# Recognizing a mixed aromatic and charged surface on a Myxococcus peroxiredoxin

Exposed tryptophans offer a binder broad faces to cover, but charged and polar neighbors complicate the task, because a polar group stripped of water needs a new partner. A site on a peroxiredoxin family protein from Myxococcus poses this problem, here for a 92-residue minibinder. All structures are computed, and the binding outcomes are predictions drawn from them, not measurements.

Target sequence: MPQVSTPPQADLAPSLSLLDSLTETERPLLTPGRPTLLTFLRGTWCSSCQSFVQRLIPLHDTLSARGVDLVGVVCQGRHWVRSWLNLNPLPFPLLVDEQRAAAKAYDVYKALGLDGIHIARPATFLIDGEGRVIWRYIGDHKDDRPADEGLLAALERLP

Starting binder: HNHAEVLSLAELRALLREIARRFQAFMRRVRRRGGGGDAAEQRRELDQLKRMMKRFFRGARGHPPYEMDEEIVDDMDAADFRNAIKFLYAML

Predicted complex (target, then binder):
Amino acid sequence: MPQVSTPPQADLAPSLSLLDSLTETERPLLTPGRPTLLTFLRGTWCSSCQSFVQRLIPLHDTLSARGVDLVGVVCQGRHWVRSWLNLNPLPFPLLVDEQRAAAKAYDVYKALGLDGIHIARPATFLIDGEGRVIWRYIGDHKDDRPADEGLLAALERLP
Amino acid sequence: HNHAEVLSLAELRALLREIARRFQAFMRRVRRRGGGGDAAEQRRELDQLKRMMKRFFRGARGHPPYEMDEEIVDDMDAADFRNAIKFLYAML
């Protein structure tokens, strides 16, 4: 007997372009056909974010060898981030979400209080080459980030 | 019009030095007390430092490398505040 089935709920990653402050051009967060490790940081000023970025630098070699793009996002202005990157170069792009559009689309926007707190929660998404979120880690506080073992285990979910 | 709030590079350097001096004194007091100090007083002192940093960012308009949305300062803890000071020192 045929059964009416509920279609699987799509967990498609929002597709956006953000500014690369070094080149002053917008680029997409995702490249069709390529998996992406997408990480939202509270900001370049954030001490725990700086520590996490230092962990991502050696991981980038592993990601590149597996054909996985690493992309970072901060809700900051382009001039601060460009200057910061000139002093702290990274092997992966750190894109600026000045309008907070990406943070809102990924549901990681932190808007607490009436004083205009508007940064991203620390969050990391693994997105496959077809744009599906296959793993995510959304932190509850500034230090709540995945361990390296968790990131490496997540990569095994890719085909 | 916010032209009266724009500062010269020399004025920005002077304000940053004062912020750094006061922040160092604040951190020395916090470390001496080991966390057993008056939390309300420490919050008020950090809030004063944050108001000074917001003044810095308002004065930094027209100097793009030093610009930041001043409202982000409200989300900084002491370690974040130190990082912002260090970055600004490296740039100024």
């Amino acid at each position: 007997m045929p059964q009416v089935s509920t279609p699987p709920q799509a967990d498609l990653a929002p597709s956006l372009s953000l500014l690369d402050s070094l080149t002053e051009t917008e680029r997409p967060l995702l490249t069709p056909g390529r998996p992406t490790l997408l990480t939202f940081l509270r900001g370049t000023w954030c001490s725990s974010c700086q520590s996490f970025v230092q962990r991502l630098i050696p991981l980038h070699d592993t990601l590149s060898a597996r054909g996985v793009d690493l992309v970072g996002v901060v809700c900051q202005g382009r001039h601060w981030v460009r200057s910061w990157l000139n002093l702290n170069p990274l092997p992966f792009p750190l894109l600026v979400d000045e309008q907070r559009a990406a943070a809102k689309a990924y549901d990681v926007y932190k808007a607490l209080g009436l004083d205009g707190i508007h940064i991203a929660r620390p969050a990391t998404f693994l997105i496959d080459g077809e744009g599906r979120v296959i793993w995510r880690y959304i932190g509850d506080h500034k230090d709540d980030r995945p361990a390296d073992e968790g990131l490496l285990a997540a990569l095994e979910r890719l085909p | 019009h916010n032209h009266a709030e724009v500062l010269s590079l020399a004025e920005l350097r002077a304000l940053l030095r004062e912020i750094a001096r006061r922040f160092q004194a604040f951190m020395r007091r916090v470390r001496r007390r080991g966390g057993g100090g008056d939390a309300a007083e420490q919050r008020r002192e950090l809030d004063q430092l944050k108001r000074m940093m917001k003044r810095f960012f308002r004065g930094a308009r027209g100097h793009p490398p030093y610009e930041m949305d001043e409202e982000i300062v409200d989300d900084m803890d002491a370690a974040d505040f130190r990082n912002a000071i260090k970055f600004l020192y490296a740039m100024l």

Every substitution is in the binder. Each mutant is built on the baseline, the best design so far, and its substitutions are carried forward only if it is predicted to bind better.

## Mutant 1

Phe57Trp + Asp69Thr + Glu71His appears highly detrimental to predicted binding. In the baseline, Phe57 of helix 2 rests on target Trp80, loop residue Asp69 grazes target Arg100, and Glu71 of helix 3 hydrogen-bonds to target His118. The mutant cannot be placed reliably, so the cause is unresolved.

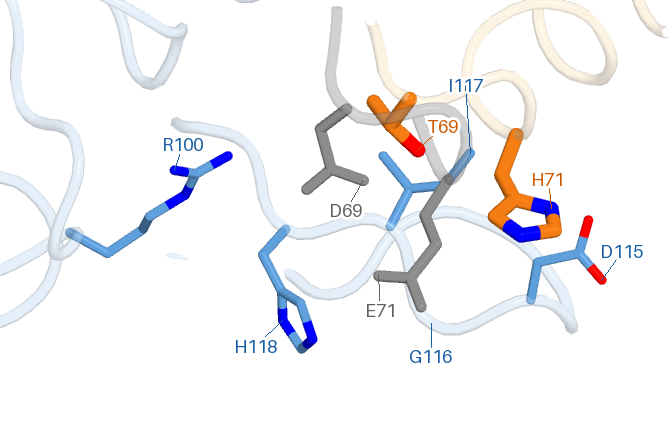
Glu71His and Asp69Thr near target Arg100 and His118, with old side chains gray, new ones orange and target residues blue. Here and below, any dashes link polar atoms that lie close in one sampled model; the text follows the consensus of the predictions, so the two can differ.

## Mutant 2

The modeled interface of Pro65Gln + Ile72Val + Ala84Met is likely about as good as the baseline's. Gln65 stays peripheral, and the smaller Val72 still meets target Trp45. Met84 in helix 4 newly reaches target Trp45 and Trp80, but binder Asn83 loses its hydrogen bond to the Trp45 backbone. Gain and loss may cancel.

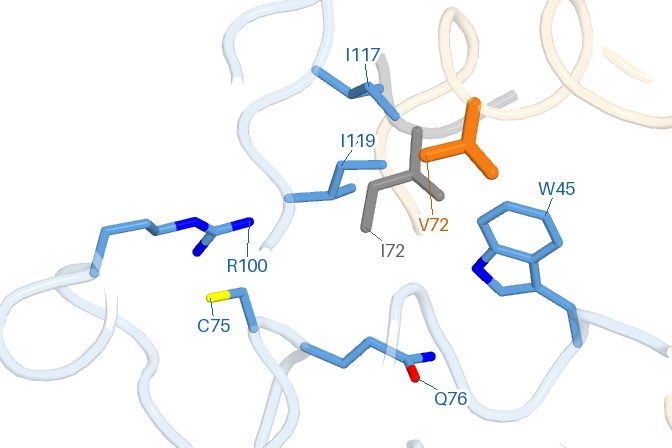
Ile72Val with target Trp45, Ile117 and Ile119.

## Mutant 3

Next to the baseline, Phe57Tyr + Glu67Thr + Asp69Glu is predicted to bind worse. Tyr57 still lies against target Trp80, Thr67 only brushes it, and the longer Glu69 gains a salt bridge to target Arg100. Binder Asn83 again loses its backbone bond, but that also happens in the neutral mutant 2, so the contacts leave the decline unexplained.

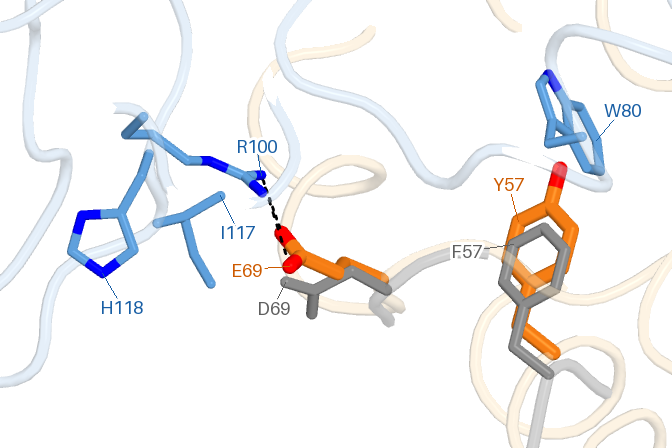
Asp69Glu and Phe57Tyr with target Trp80 and Arg100.

## Mutant 4

Tyr66Ser + Asp74Glu + Asp80Gln probably leaves the modeled binder holding far less tightly. No dependable complex emerges. Binder Tyr66 and Asp74 are marginal in the baseline, whereas Asp80 in helix 4 forms salt bridges to target Arg42 and Lys142 and hydrogen-bonds to target Ser47. Neutral glutamine cannot form salt bridges, making it the leading suspect.

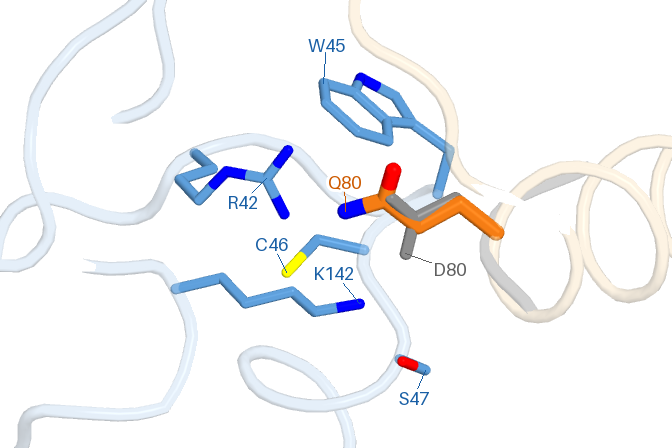
Asp80Gln, laid onto the baseline pose, with target Arg42, Ser47 and Lys142.

## Mutant 5

For Asp75Trp + Asn83Val + Phe87Leu + Leu88Met, the model expects binding to fall. Trp75 in helix 3 reaches target Lys110 and Leu112 but gives up the aspartate's bonds to target Arg42, whose salt bridge with binder Asp80 also goes. In helix 4, Val83 forfeits hydrogen bonds to target Trp45 and Gln50, the new Leu87 covers less than phenylalanine, and Met88 loosens from target Trp80. New nonpolar contacts seemingly fail to repay these losses.

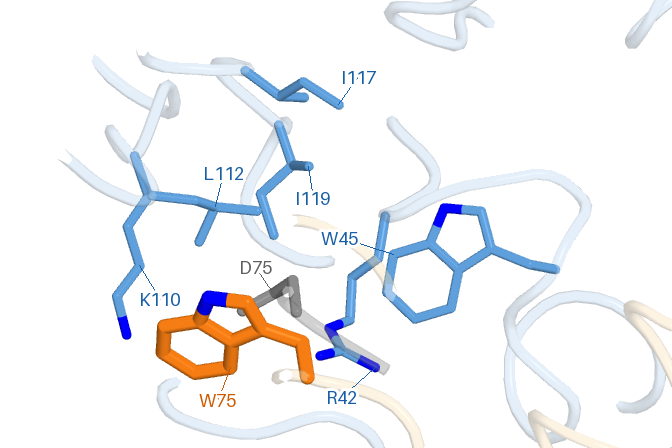
Asp75Trp with target Arg42, Lys110 and Leu112.

## Mutant 6

The likely effect of Phe57Arg + Pro64Leu + Asp69Gln + Asp75Trp is much weaker predicted binding. The binder's position becomes uncertain. The substitutions remove an acidic partner of target Arg42, an aromatic partner of target Trp80 and the loop proline lying against target His79; any could contribute.

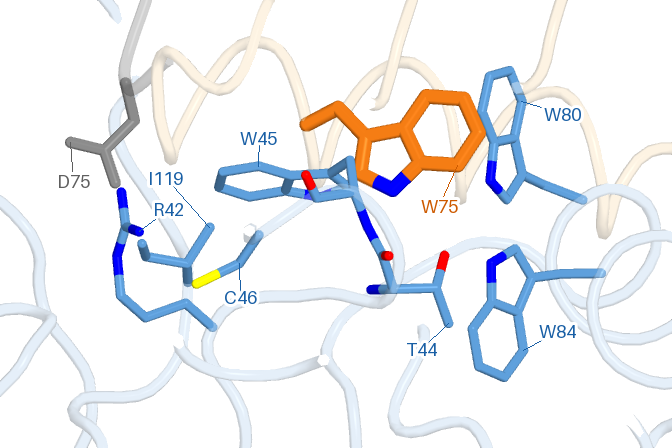
Asp75Trp, laid onto the baseline pose, with target Arg42 and Trp45.

## Mutant 7

Glu71Arg + Ala79Asn + Asp80Thr appears severely detrimental in the model, which finds no trustworthy arrangement. Binder Ala79 only skims target Ser47 in the baseline. Removing two acids and adding an arginine plausibly suits the positive target Arg42 and Lys142 poorly.

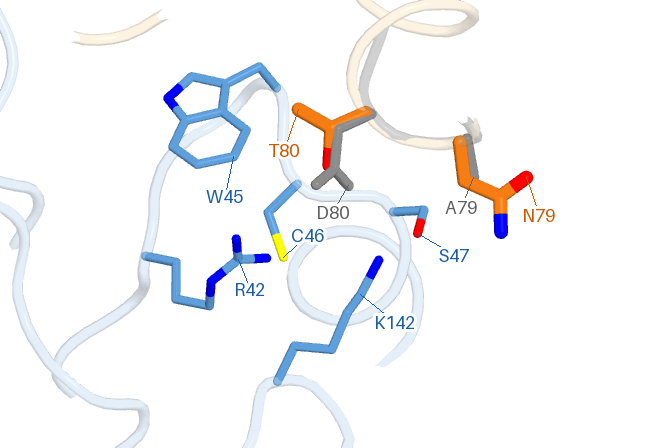
Asp80Thr and Ala79Asn, laid onto the baseline pose, with target Arg42, Ser47 and Lys142.

## Mutant 8

The computed interface of Pro64Ala + Asp75Ala + Asp80Asn + Asn83Gly is likely far poorer than the baseline's. Its geometry is unresolved. Both acidic partners of target Arg42 are gone, as is the amide that bonds to target Gln50, so the polar network probably cannot form.

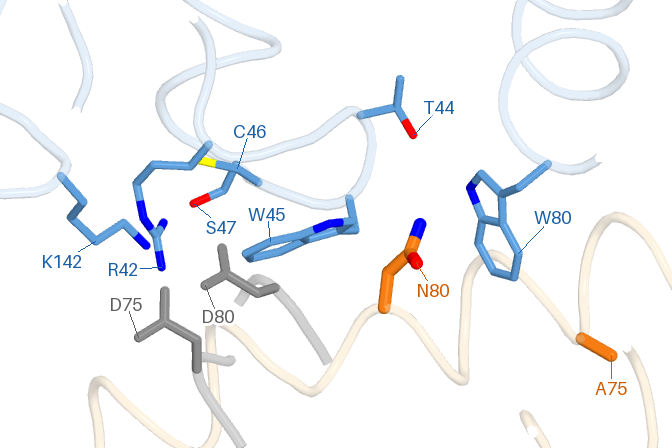
Asp80Asn and Asp75Ala, laid onto the baseline pose, with target Arg42, Trp45 and Lys142.

## Mutant 9

Against the baseline, Asp69Asn + Ile72Val + Asn83Thr + Phe87Met is predicted to bind far worse. Asn69 makes no lasting contact, while Val72 keeps target Trp45. Thr83 also touches Trp45 but lacks asparagine's hydrogen bonds. Met87 retains target Trp80 and Trp84 while losing target Ser83 and Leu87. As in mutant 5, an amide and a broad ring appear hard to replace here.

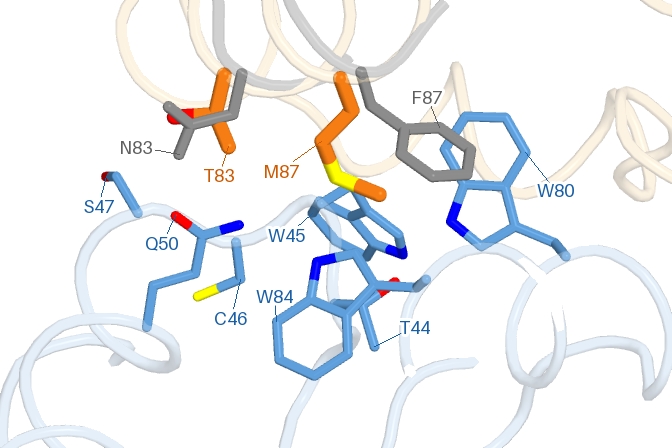
Phe87Met and Asn83Thr with target Trp45, Gln50, Trp80 and Trp84.

## Mutant 10

Pro65Gln + Glu71Ala + Ile72Val + Asp74Gly probably leaves predicted binding about as tight as before. Ala71 gives up the hydrogen bond to target His118, and Gly74 loses a faint contact with target Asp115. Gln65 and Val72 keep their predecessors' partners. The His118 bond therefore seems dispensable, perhaps because water can replace it.

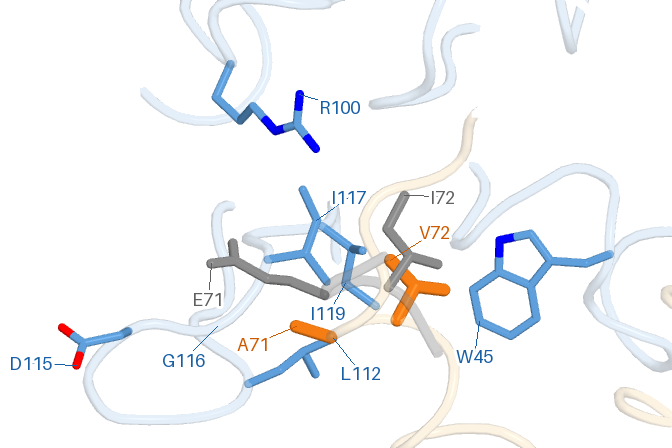
Ile72Val and Glu71Ala with target Trp45, Gly116 and Ile117.

## Mutant 11

For Phe57Met + Pro64Leu + Phe87Tyr, the model expects binding to fall sharply. It settles on no reliable complex. In the baseline, binder Phe87 fits against target Trp80, Ser83, Trp84 and Leu87. An added hydroxyl might crowd this mostly nonpolar patch, although the other substitutions could equally be responsible.

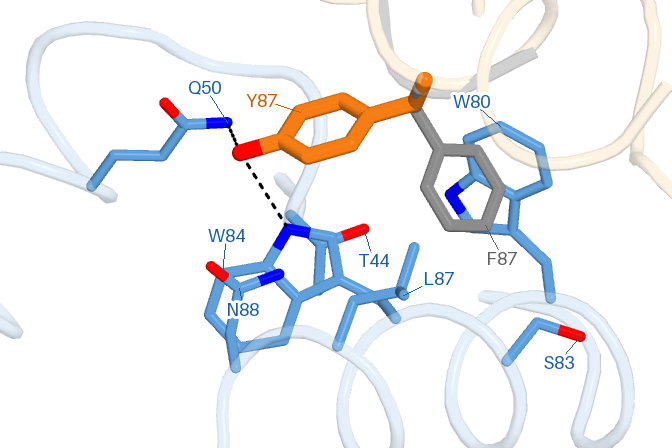
Phe87Tyr with target Trp80, Ser83, Trp84 and Leu87.

## Mutant 12

The likely effect of Glu71Asp + Asp75Ser + Asp80Asn is weaker predicted binding. Asp71 touches target His118 without the former hydrogen bond. Ser75 keeps the backbone bond to target Arg42 and adds a bond to the target Ile117 backbone, while Asn80 still bonds to the target Ser47 backbone. Both positions lose their salt bridges, suggesting that neutral hydrogen bonding only partly replaces charge.

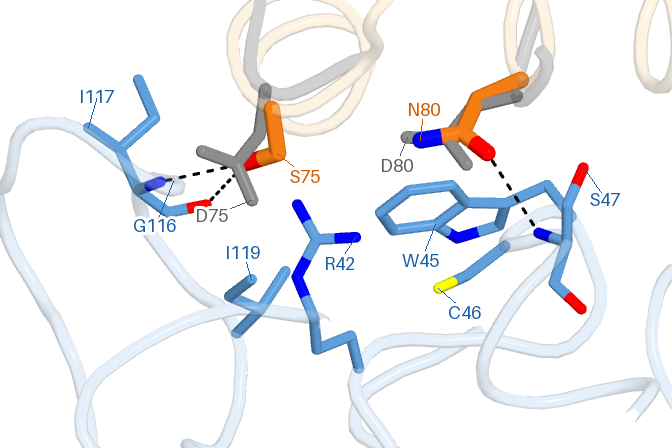
Asp75Ser and Asp80Asn with target Arg42, Ser47 and Ile117.

## Mutant 13

Tyr66Met + Glu67Tyr + Glu71Ala + Ile72Val appears beneficial to predicted binding, and this mutant becomes the baseline. Loop residues Met66 and Tyr67 only graze target Trp80, Ala71 drops the bond to target His118, and Val72 stays on target Trp45. These contacts do not explain the gain. The last two substitutions also occur in the neutral mutant 10, which hints at the loop without isolating it.

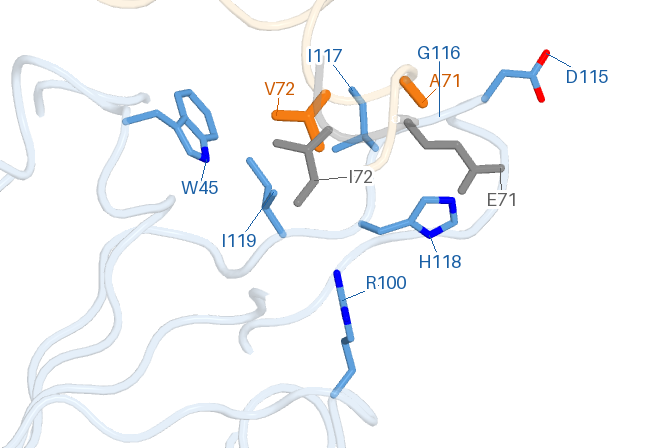
Ile72Val and Glu71Ala with target Trp45, Gly116 and His118.

## Mutant 14

The modeled interface of Pro64Leu + Asp69Glu + Ala71Gly + Val72Ala is likely worse than the new baseline's. Leu64 loses proline's contact with target His79, Gly71 remains marginal, and Ala72 still reaches target Trp45. Glu69 again pairs with target Arg100 without a net benefit. Losing proline and adding a helical glycine may make the binder too flexible.

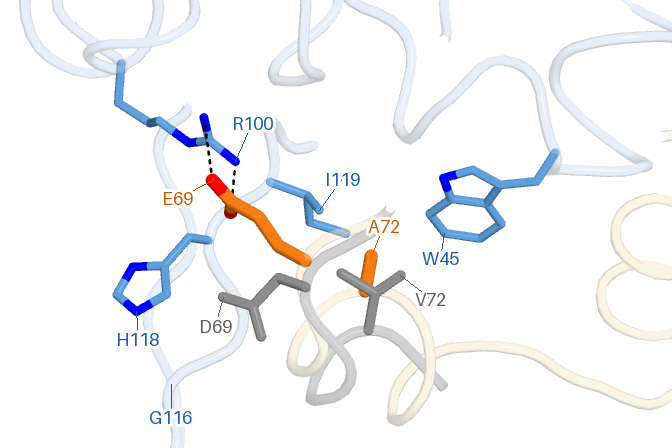
Val72Ala and Asp69Glu with target Trp45 and Arg100.

## Mutant 15

Next to the baseline, Pro65Asn + Ala79His + Asp80Gln is predicted to bind much worse. No credible placement is found. In this baseline, binder Pro65 rests on target His79, and binder Asp80 bonds to target Ser47 and Lys142. The missing carboxylate is again suspect, though a bulky histidine beside it may also interfere.

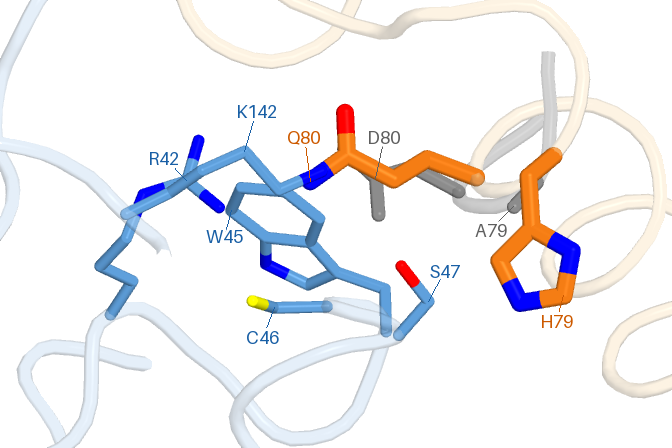
Asp80Gln and Ala79His, laid onto the baseline pose, with target Arg42, Ser47 and Lys142.

## Mutant 16

Tyr67Glu + Val72Ala + Met76Phe probably leaves modeled binding roughly unchanged. Glu67 skims target Trp80 as tyrosine does, Ala72 and loop residue Phe76 both keep target Trp45, and binder Asp75 gains a backbone bond to target Lys142. Trp45 seems to accept nonpolar neighbors of different sizes, though shrinking one may offset enlarging the other.

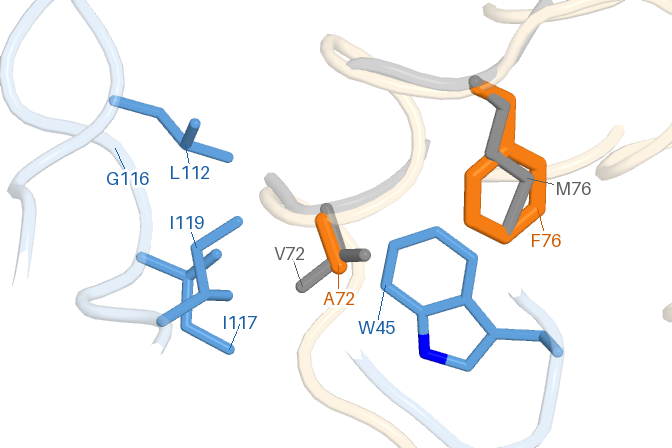
Val72Ala and Met76Phe with target Trp45, Leu112 and Ile117.

## Mutant 17

For Phe57Leu + Pro65Gln + Tyr67Arg, the model expects binding to rise, and the mutant becomes the baseline. Leu57 and Gln65 touch target Trp80 and His79, respectively, more lightly than their predecessors, and Arg67 only brushes Trp80. No new bond accounts for the improvement; a better-settled loop is one possibility.

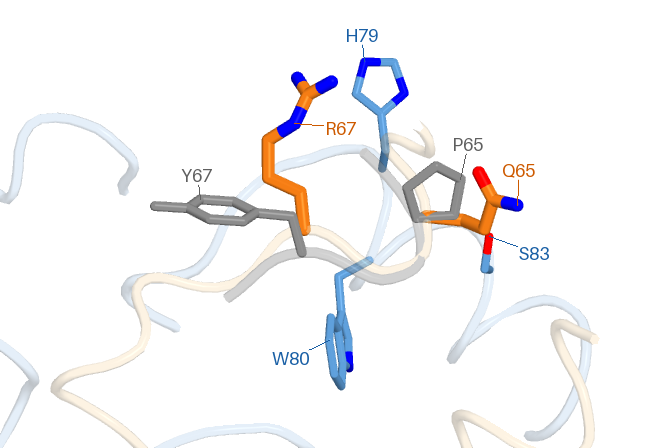
Pro65Gln and Tyr67Arg with target His79, Trp80 and Ser83.

## Mutant 18

The likely effect of Gln65Leu + Met66Leu + Asn83Glu + Phe87Ile is far weaker predicted binding. The complex cannot be modeled with confidence. The loop positions are peripheral, but glutamate lacks the hydrogen-bond donor that asparagine can offer target Gln50 or the target Trp45 backbone. Isoleucine probably covers less of the target's tryptophan patch than phenylalanine.

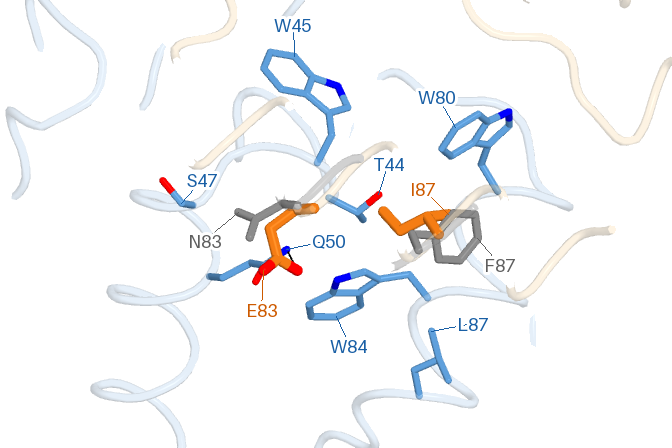
Phe87Ile and Asn83Glu with target Trp45, Gln50, Trp80 and Trp84.

## The final design

The best design is mutant 17, which differs from the start by Phe57Leu + Pro65Gln + Tyr66Met + Glu67Arg + Glu71Ala + Ile72Val. It is predicted to bind far better than the starting binder, with a confidently modeled interface.

Final binder: HNHAEVLSLAELRALLREIARRFQAFMRRVRRRGGGGDAAEQRRELDQLKRMMKRFLRGARGHPQMRMDEAVVDDMDAADFRNAIKFLYAML

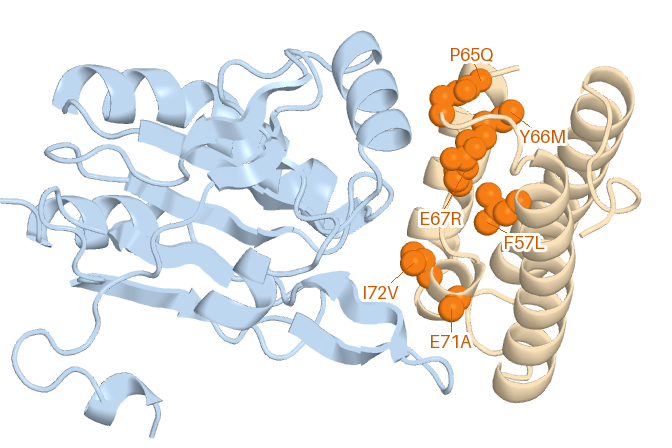
The whole final complex, with the target pale blue, the binder pale orange and side chains that differ from the start as orange spheres.

## What this target wants

The predictions favor short acidic side chains facing the target's basic loops: binder Asp75 and Asp80 at target Arg42, and binder Asp77 and Asp80 at target Lys142. They also favor an amide at binder position 83, bonding to target Gln50 and the Trp45 backbone.

Around this network, the favored surface is nonpolar. Binder Met68, Val72 and Met76 cover target Trp45, with apparent latitude in size at 72 and 76. Binder Phe87 spans target Trp80 and Trp84, supported by binder Leu88 and Met91, while binder Pro64 meets target His79.

The predictions argue against neutralizing binder Asp75 or Asp80, replacing binder Pro64, Asn83 or Phe87, or counting on a salt bridge to target Arg100. Both predicted gains come from the interface margins, among binder positions 57, 65–67, 71 and 72. Because every mutant combines several substitutions, these preferences remain inferences.